Student: What is the starting design, and how does it sit on its target?

The target, a bacterial acetyltransferase: MRSANPGFFRWYLKTLRKLYKQAKIIHQIKRDNPTVNIEDDVLIISPKNLVLGKNVVIQKGTILHCGGKSWSNYGGKITIGDNCEIGPYCVIYGAGEVEMKSGSGIAMGVRLLSQEIDAPRVWREGRSLSTSKLPLRFAKVVLEEGVWVGANAIILPGVTIGKGGGVAPGAIVHKDVPAFKMALAPPARIIRSTPPEHEEERL

The starting nanobody: QVQLVESGGGLVQAGGSLRLSCAASGFTSSNDNMYWYRQAPGKEREWVAAILVKLGITEYADSVKGRFTISRDNAKNTVYLQMNSLKPEDTAVYYCYVQGFMMYWGQGTQVTVSA

The predicted pose of the binder on its target:
């Protein structure tokens, strides 16, 4: 009788079980939502907390984290309305709730974050805490109808982007954007790489 | 690189009409939202009209509803703003904006409505 030892074989079986669980989750979601397109390598955590509308597209490598044990004891919600588009490699953290209303979209690499460590409170109080005891902040993120969020933008907890509003690529948004307003990011500044002969570099 | 060039502005008497054009050069997508904004001297830039493509609708600021119409011609890569029943308070520099990979505004086109 061979003893069961931890090793490559146990790791391999554990890995297969993880892949099977995700495949089963994605298969069930696609069956229940026949108009939804979910591309490869999409990760959905706590799928019971996910609500999908019709004609939703979720592109490769995106993480829909609808709540986990350590932060929210599996509490959370992500709601994605009709005709929404989620670009590749996005991260949506839904422990504080995230709602994308109909016709809204996010480009590649966007972060929608409804949860954070309350770092200002930690620093004001002068405490050194382990990560398991840090104060947490949860606040709902809302993208209203027809909103577009540009590539690699970060939407912080509690932010609402109003109807028809937009967010420029690379912007970090910590305040509400009113309807039909745009949140901009500073464009890259072009500076001289080599000063002209006999001129001071202007920076 | 996408460039936006507004045209069609000018001086017009109250009650008159103008049609603004916004020609886009470079790459744009038929899925991009399209907007008109305006800015009067000493005031913030304000939204006027939008085409919200994923919703399949047009939207207007309350101050221009029923008088202004936004449209586009994909073959010409051009966005229009038809402005009817113009009022002196419509006097502003008008800007177009395309939501997508678009990062900048054009120089705008001046509209002046005389009493």
């Amino acid at each position: 009788m061979r003893s069961a030892n931890p090793g490559f074989f146990r790791w391999y079986l554990k890995t297969l079980r993880k892949l099977y669980k995700q495949a089963k989750i994605i298969h069930q979601i696609k069956r229940d939502n026949p108009t939804v397109n979910i591309e490869d390598d999409v990760l959905i955590i706590s799928p019971k907390n996910l609500v999908l509308g019709k004609n939703v597209v979720i592109q490769k490598g995106t993480i829909l984290h609808c709540g986990g044990k350590s932060w929210s004891n599996y509490g959370g919600k992500i709601t994605i309305g009709d005709n929404c588009e989620i670009g590749p490699y996005c991260v949506i953290y839904g422990a504080g709730e995230v709602e994308m209303k109909s016709g809204s979209g996010i480009a590649m690499g966007v972060r929608l974050l409804s949860q954070e460590i309350d770092a200002p409170r930690v620093w004001r109080e002068g405490r050194s805490l382990s990560t398991s005891k840090l104060p947490l902040r949860f606040a709902k993120v809302v993208l209203e109808e027809g909103v577009w969020v540009g590539a690699n933008a970060i939407i912080l907890p509690g932010v609402t982007i109003g109807k028809g509003g937009g967010v420029a690529p690379g912007a970090i948004v910590h305040k509400d954007v009113p309807a039909f307003k745009m949140a901009l990011a500073p464009p890259a500044r072009i500076i001289r790489s080599t000063p002209p002969e006999h001129e001071e570099e202007r920076l | 690189q996408v460039q936006l060039v507004e045209s069609g502005g000018g001086l017009v008497q109250a009650g008159g009409s103008l049609r603004l054009s916004c020609a886009a050069s470079g790459f744009t997508s038929s899925n991009d939202n399209m907007y008109w904004y305006r800015q009067a001297p000493g005031k913030e830039r304000e939204w006027v009209a939008a085409i919200l493509v994923k919703l399949g609708i047009t939207e207007y600021a309350d101050s221009v509803k029923g008088r202004f119409t936004i449209s586009r011609d994909n073959a010409k890569n051009t966005v229009y703003l038809q402005m009817n029943s113009l009022k002196p308070e419509d006097t502003a520099v008008y800007y177009c904006y395309v939501q997508g990979f678009m990062m900048y505004w054009g120089q705008g086109t001046q509209v002046t409505v005389s009493a």

Tutor: All structures and binding changes here are computed predictions, unconfirmed by measurement. Numbering runs sequentially along each chain, without an antibody scheme.

The binder lies against target loops. Its Asn33 and Tyr35 in CDR1 and framework Tyr37 hydrogen-bond to the backbone of target Gly146, Gly164 and Phe180, respectively. Binder Trp47, Ala50, Leu52 and Glu59 gather around that phenylalanine. In CDR2, Lys54 and Glu59 form salt bridges with target Glu85 and Lys163, while CDR3 reaches target Trp148, Pro169 and Met182.

Student: After E59G, how well does this binder bind?

Tutor: Less well, the prediction says. Glycine gives up the salt bridge to target Lys163 and only grazes target Phe180. The glutamate probably contributes both charge pairing and packing, so it stays.

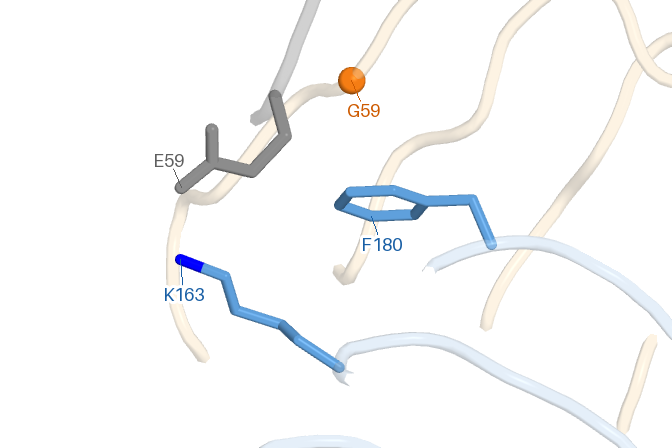
E59G beside target Lys163 and Phe180, with the old side chain gray, the new one orange and target residues blue. Only one of the repeated predictions is pictured each time, with dashes for its possible hydrogen bonds; the text follows the consensus of the predictions, so the two can differ.

Student: Does V53P/Q99M strengthen or weaken the complex?

Tutor: Neither, as modelled. CDR2 position 53 makes no lasting contact as either residue. In CDR3, Met99 keeps glutamine's contact with target Trp148 and adds Gly166 and Met182, while binder Leu52 loses target Phe180. Neither change is kept.

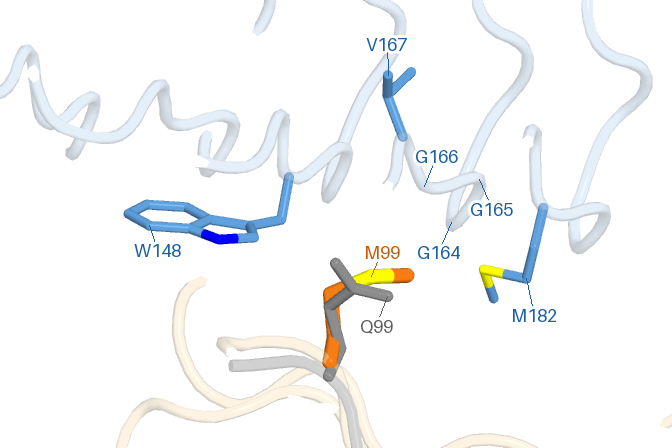
Q99M with target Trp148, Gly166 and Met182.

Student: What does Q99E do to binding?

Tutor: It is predicted to weaken it sharply, leaving no reliable bound arrangement. Glutamate is about glutamine's size, so the likely trouble is a negative charge against target Trp148 and the nearby backbone.

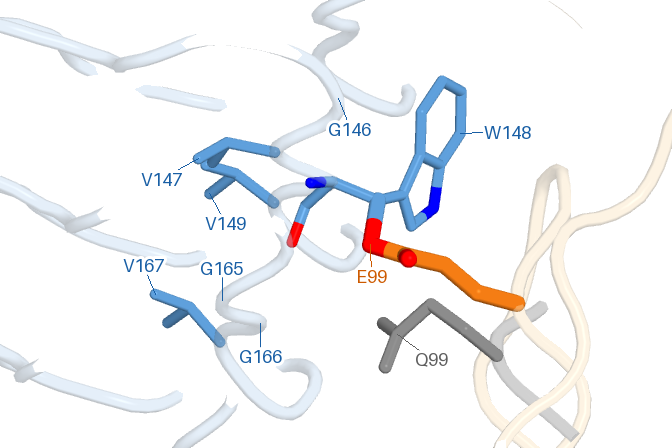
Q99E near target Trp148, Gly165, Gly166 and Val167.

Student: How well does it bind after A50P/L55Q/E59I?

Tutor: Far less well, by prediction, and its placement becomes uncertain. These CDR2 changes put proline where Ala50 met target Phe180, make Leu55 polar where it lay on target Ser102, Glu145 and Gly146, and remove Glu59's charge. Any of them could be responsible.

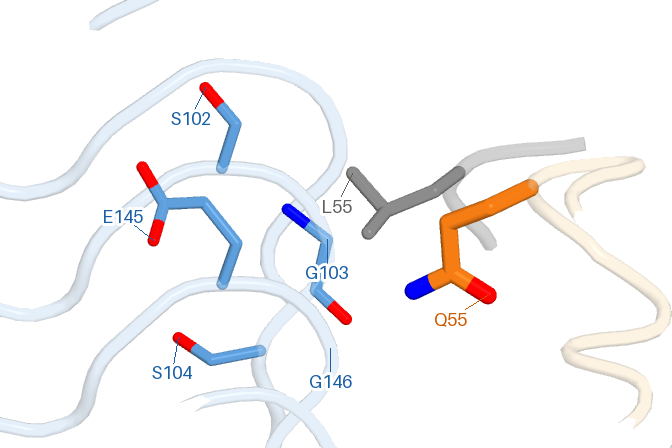
L55Q near target Ser102, Glu145 and Gly146.

Student: Does L55K alone strengthen or weaken the complex?

Tutor: It weakens the modelled complex greatly, and no convincing pose emerges. Target Glu145 might look like a partner for lysine, but leucine's compact, nonpolar shape apparently suits this patch better.

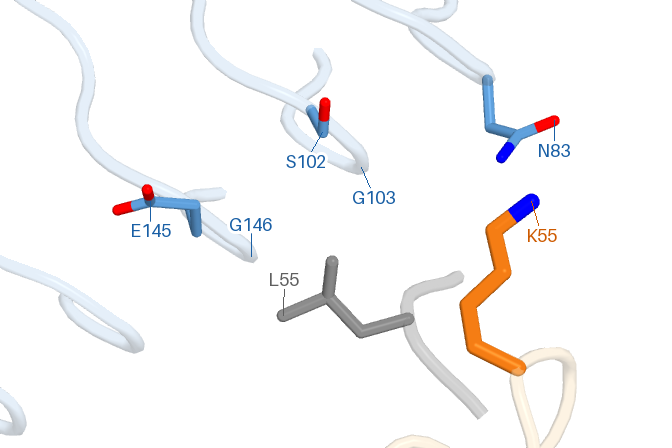
L55K near target Ser102, Glu145 and Gly146.

Student: What does Y35R do?

Tutor: Predicted binding falls steeply, with no trustworthy placement. Tyrosine both hydrogen-bonds to the backbone of target Gly164 and rests on Met182. A flexible, charged arginine probably cannot do both jobs.

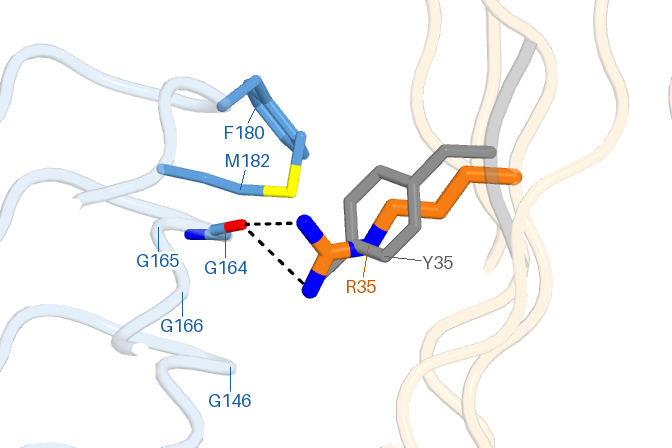
Y35R among target Gly164, Gly165, Phe180 and Met182.

Student: And how does it bind after L52A/Y97K?

Tutor: Much less well, the model suggests, and it finds no clear pose. Alanine shortens the side chain that covered target Gly164 and Phe180, while lysine brings charge to CDR3 where tyrosine met target Met182. The two effects cannot be separated.

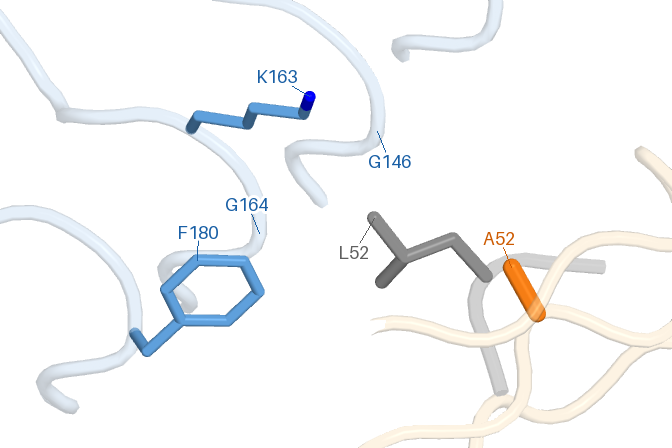
L52A near target Gly164 and Phe180.

Student: Does L52M/I57M strengthen or weaken the complex?

Tutor: It is predicted to weaken it. Met52 still reaches target Phe180 but loses Gly164, and binder Tyr35 loses target Met182. CDR2 position 57 only brushes target Lys163 either way. Poorer fit at 52 is plausible, though unproven.

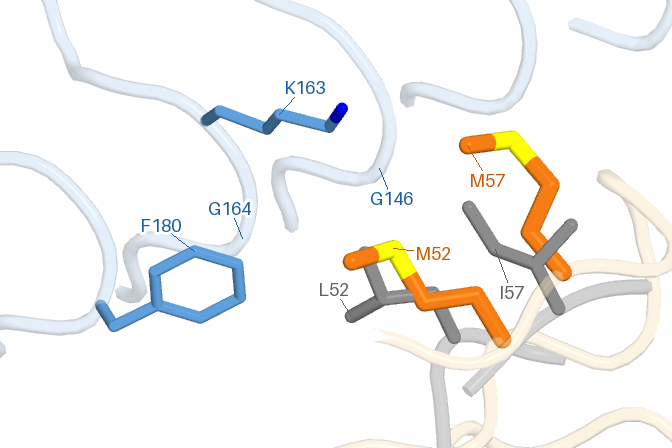
L52M/I57M with target Gly146, Lys163, Gly164 and Phe180.

Student: What does I57S do to binding?

Tutor: It strengthens predicted binding, making this the best design so far, and later changes build on it. Isoleucine only skimmed target Lys163, serine makes no lasting contact, and binder Leu55 loses target Gly146. The contacts do not explain the gain, though an exposed position may favor a small polar residue.

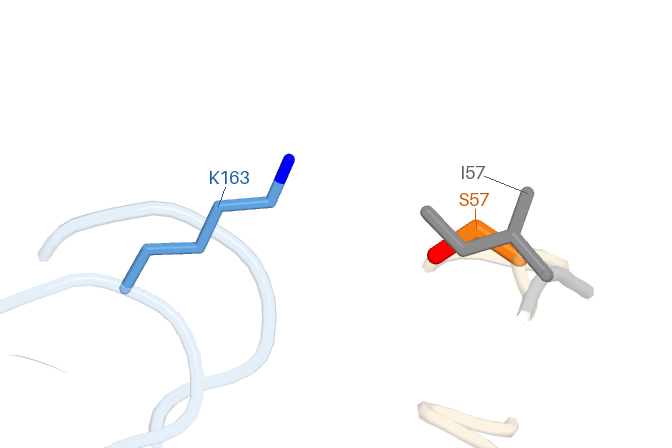
I57S beside target Lys163.

Student: After T28I/Q99M, how well does it bind?

Tutor: About as well as the best design so far, by prediction. Position 28 in CDR1 stays clear of the target. Met99 adds target Gly166, Val167 and Met182 to the Trp148 contact, but again broader contact brings no evident benefit. Both changes are set aside.

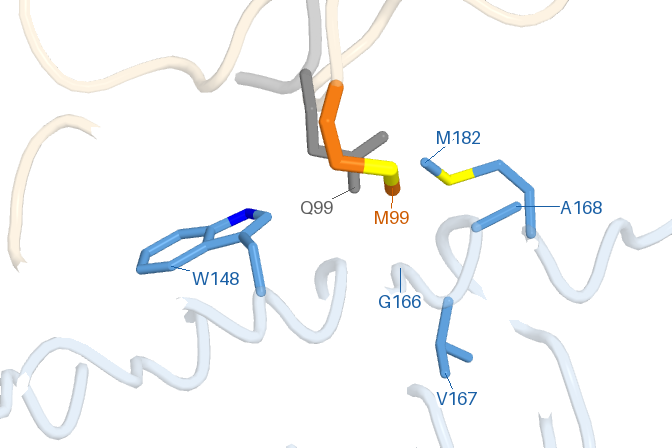
Q99M with target Trp148, Gly166, Val167 and Met182.

Student: Does A50Y strengthen or weaken the complex?

Tutor: The prediction is a much weaker complex with no dependable pose. Alanine sits against target Phe180 among larger binder side chains, so there is probably no room for a ring.

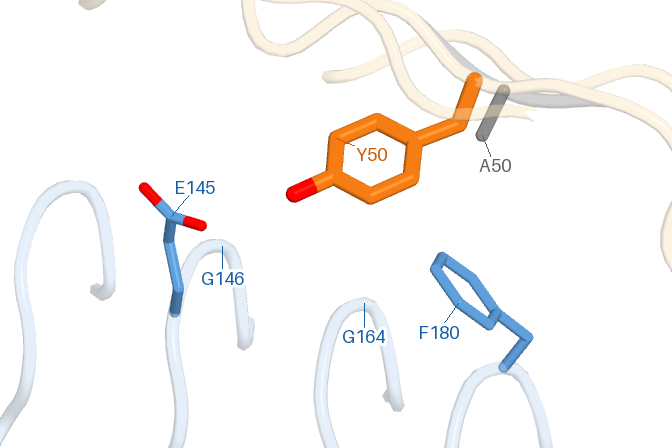
A50Y near target Gly164 and Phe180.

Student: What does T28I/K54N/M102S do?

Tutor: It improves predicted binding, and all three changes carry forward in the new best design so far. Asn54 gives up lysine's salt bridge to target Glu85 but still meets Gly103. Ile28 remains out of contact, and CDR3's Ser102 just reaches target Pro169, where methionine had no lasting contact.

Elsewhere, binder Asn33 now lies against target Trp148, and binder Gln99 meets target Gly166 and hydrogen-bonds to the backbone of Val167. That closer seating may explain the gain, but no single change can be credited.

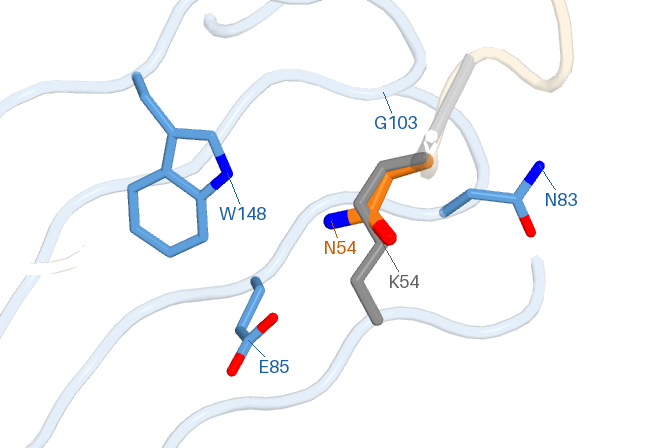
K54N with target Asn83, Glu85, Gly103 and Trp148.

Student: How well does it bind after N33F/Y35K/Y97F?

Tutor: Far less well in the model, which cannot place it with confidence. The changes replace both CDR1 side chains that bonded to the backbone of target Gly146 and Gly164, and remove a hydroxyl beside target Met182. The CDR1 pair seems the likelier cause.

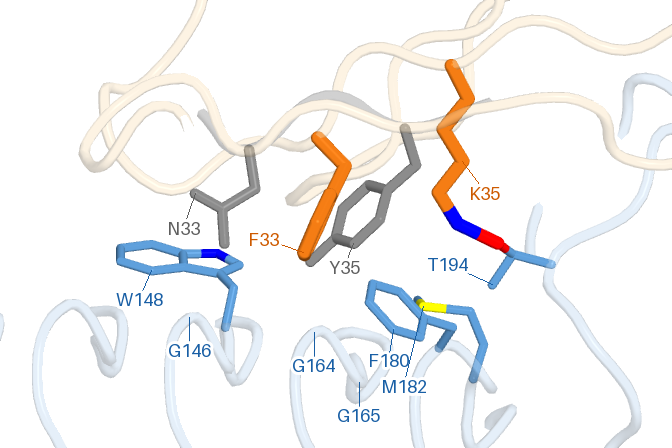
Y35K/N33F near target Gly146, Trp148, Gly164 and Met182.

Student: Does G100V strengthen or weaken the complex?

Tutor: It weakens it, as computed. This CDR3 glycine lightly touches target Trp148 and Gly150, and valine does little more at Trp148 and Pro169. Meanwhile binder Asn33, Leu52 and Phe101 lose target Trp148, Lys163 and Ala107, respectively. The loop may need glycine's small size or backbone freedom.

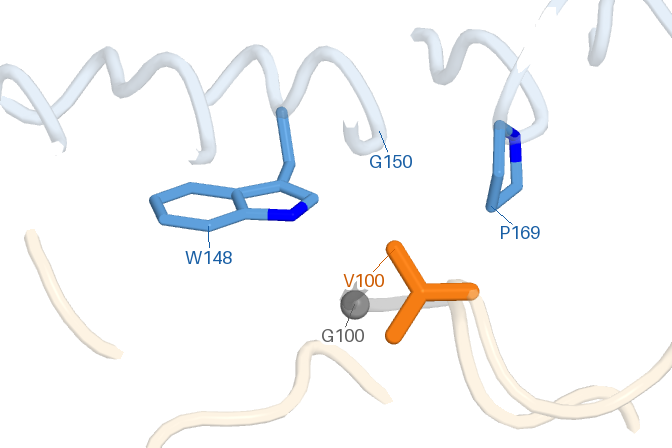
G100V with target Trp148, Gly150 and Pro169.

Student: What does Y35R/G100S do to binding?

Tutor: It causes a large predicted loss. Arg35 keeps the hydrogen bond to target Gly164 but loses Met182, and Ser100 only grazes target Trp148. Binder Asn33 also loses its bond to target Gly146 and its contact with Trp148. With the earlier Y35R design, this suggests that position 35 needs more than a hydrogen bond.

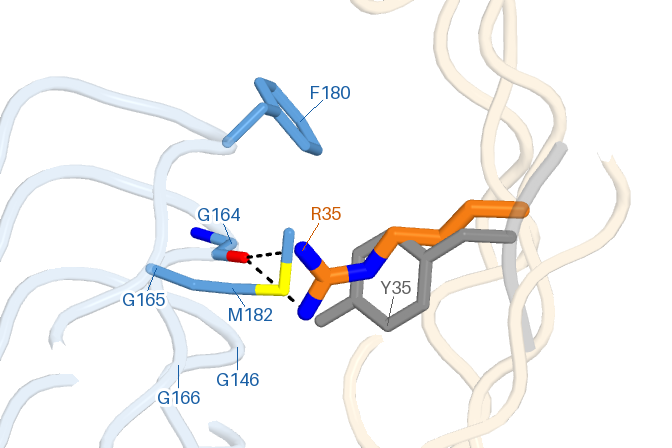
Y35R with target Gly146, Gly164, Phe180 and Met182.

Student: After L52I/G100P, how well does it bind?

Tutor: Much less well, according to the prediction. Leu52 by now spans target Gly146, Lys163, Gly164 and Phe180, whereas isoleucine keeps only Gly146. Pro100 presses on target Trp148, but binder Asn33 and Gln99 lose that ring, and Gln99 loses its bond to target Val167. Either the altered branching or the stiffer loop could be responsible.

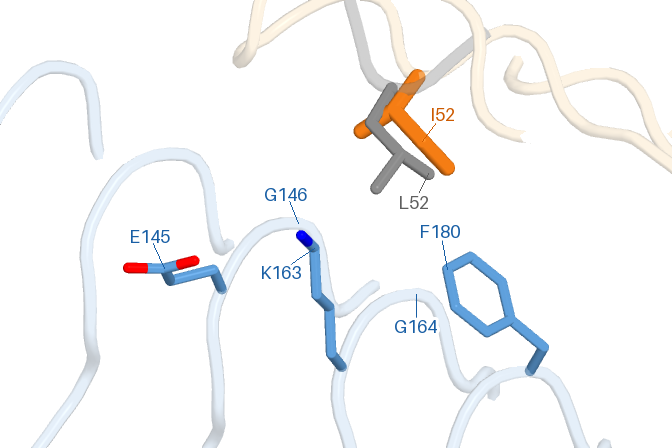
L52I with target Gly146, Lys163, Gly164 and Phe180.

Student: Does D32S/Y97V strengthen or weaken the complex?

Tutor: It strengthens the predicted complex and becomes the best design so far. In CDR1, Ser32 brushes target Trp148, where aspartate made no lasting contact. Val97 touches target Met182 less than tyrosine did, but binder Tyr37 and Met103 now pack there, with Met103 also trading target Pro169 for Val167. The smaller residue may let its neighbors close in, although removing aspartate's charge could matter too.

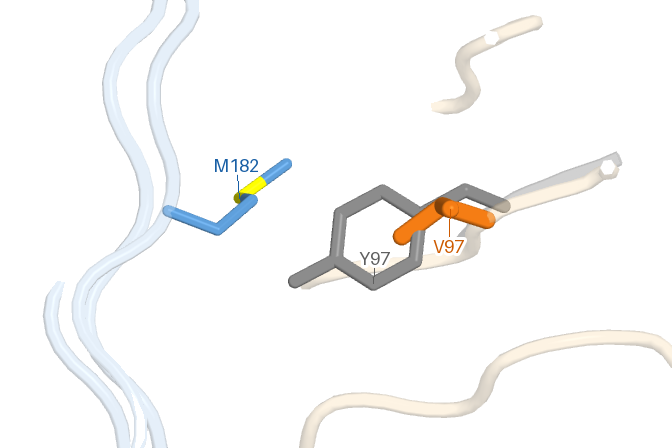
Y97V beside target Met182.

Student: What does Y35D do?

Tutor: It weakens predicted binding. The short aspartate loses the hydrogen bond and packing at target Gly164 and makes only glancing contact with Phe180 and Met182. A new bond from binder Gln99 to the backbone of target Trp148 apparently does not compensate, so Tyr35 stays.

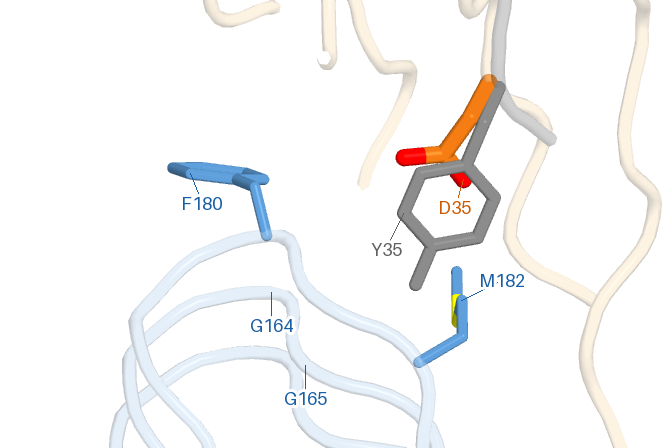
Y35D with target Gly164, Phe180 and Met182.

Student: Which design comes out best overall?

Tutor: The one carrying T28I/D32S/K54N/I57S/Y97V/M102S. It is predicted to bind far better than the starting design, with a confidently modelled interface.

Its sequence: QVQLVESGGGLVQAGGSLRLSCAASGFISSNSNMYWYRQAPGKEREWVAAILVNLGSTEYADSVKGRFTISRDNAKNTVYLQMNSLKPEDTAVYYCVVQGFSMYWGQGTQVTVSA

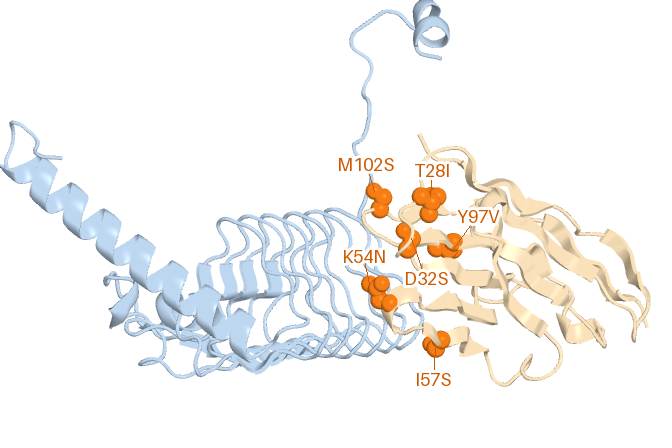
The whole final complex, with the target pale blue, the binder pale orange and side chains that differ from the start as orange spheres.

Student: So what does this target want from a binder?

Tutor: The predictions favor uncharged polar groups that reach the target's exposed loop backbone: binder Asn33 to Gly146, Tyr35 to Gly164, Tyr37 to Phe180 and Gln99 to Val167. Methionine also seems tolerated at 99.

They also favor closely fitted packing. Target Phe180 takes binder Trp47, a small Ala50 and Leu52, with Glu59 alongside pairing with target Lys163. Target Met182 takes binder Tyr35, Tyr37, Met103 and Trp105, while target Trp148 takes binder Asn31, Asn33, Gln99 and Phe101. Binder Leu55 covers the patch around target Glu145. Several of these binder residues were never varied, so their roles rest on the modelled contacts alone.

The predictions argue against charge at binder positions 35, 55 and 99, bulk at 50, losing Glu59, and replacing Gly100 or, less certainly, Leu52. They favor keeping that core and adjusting its edges, where the improved designs carry smaller, uncharged residues at 32, 54, 57, 97 and 102, though only I57S was tested alone.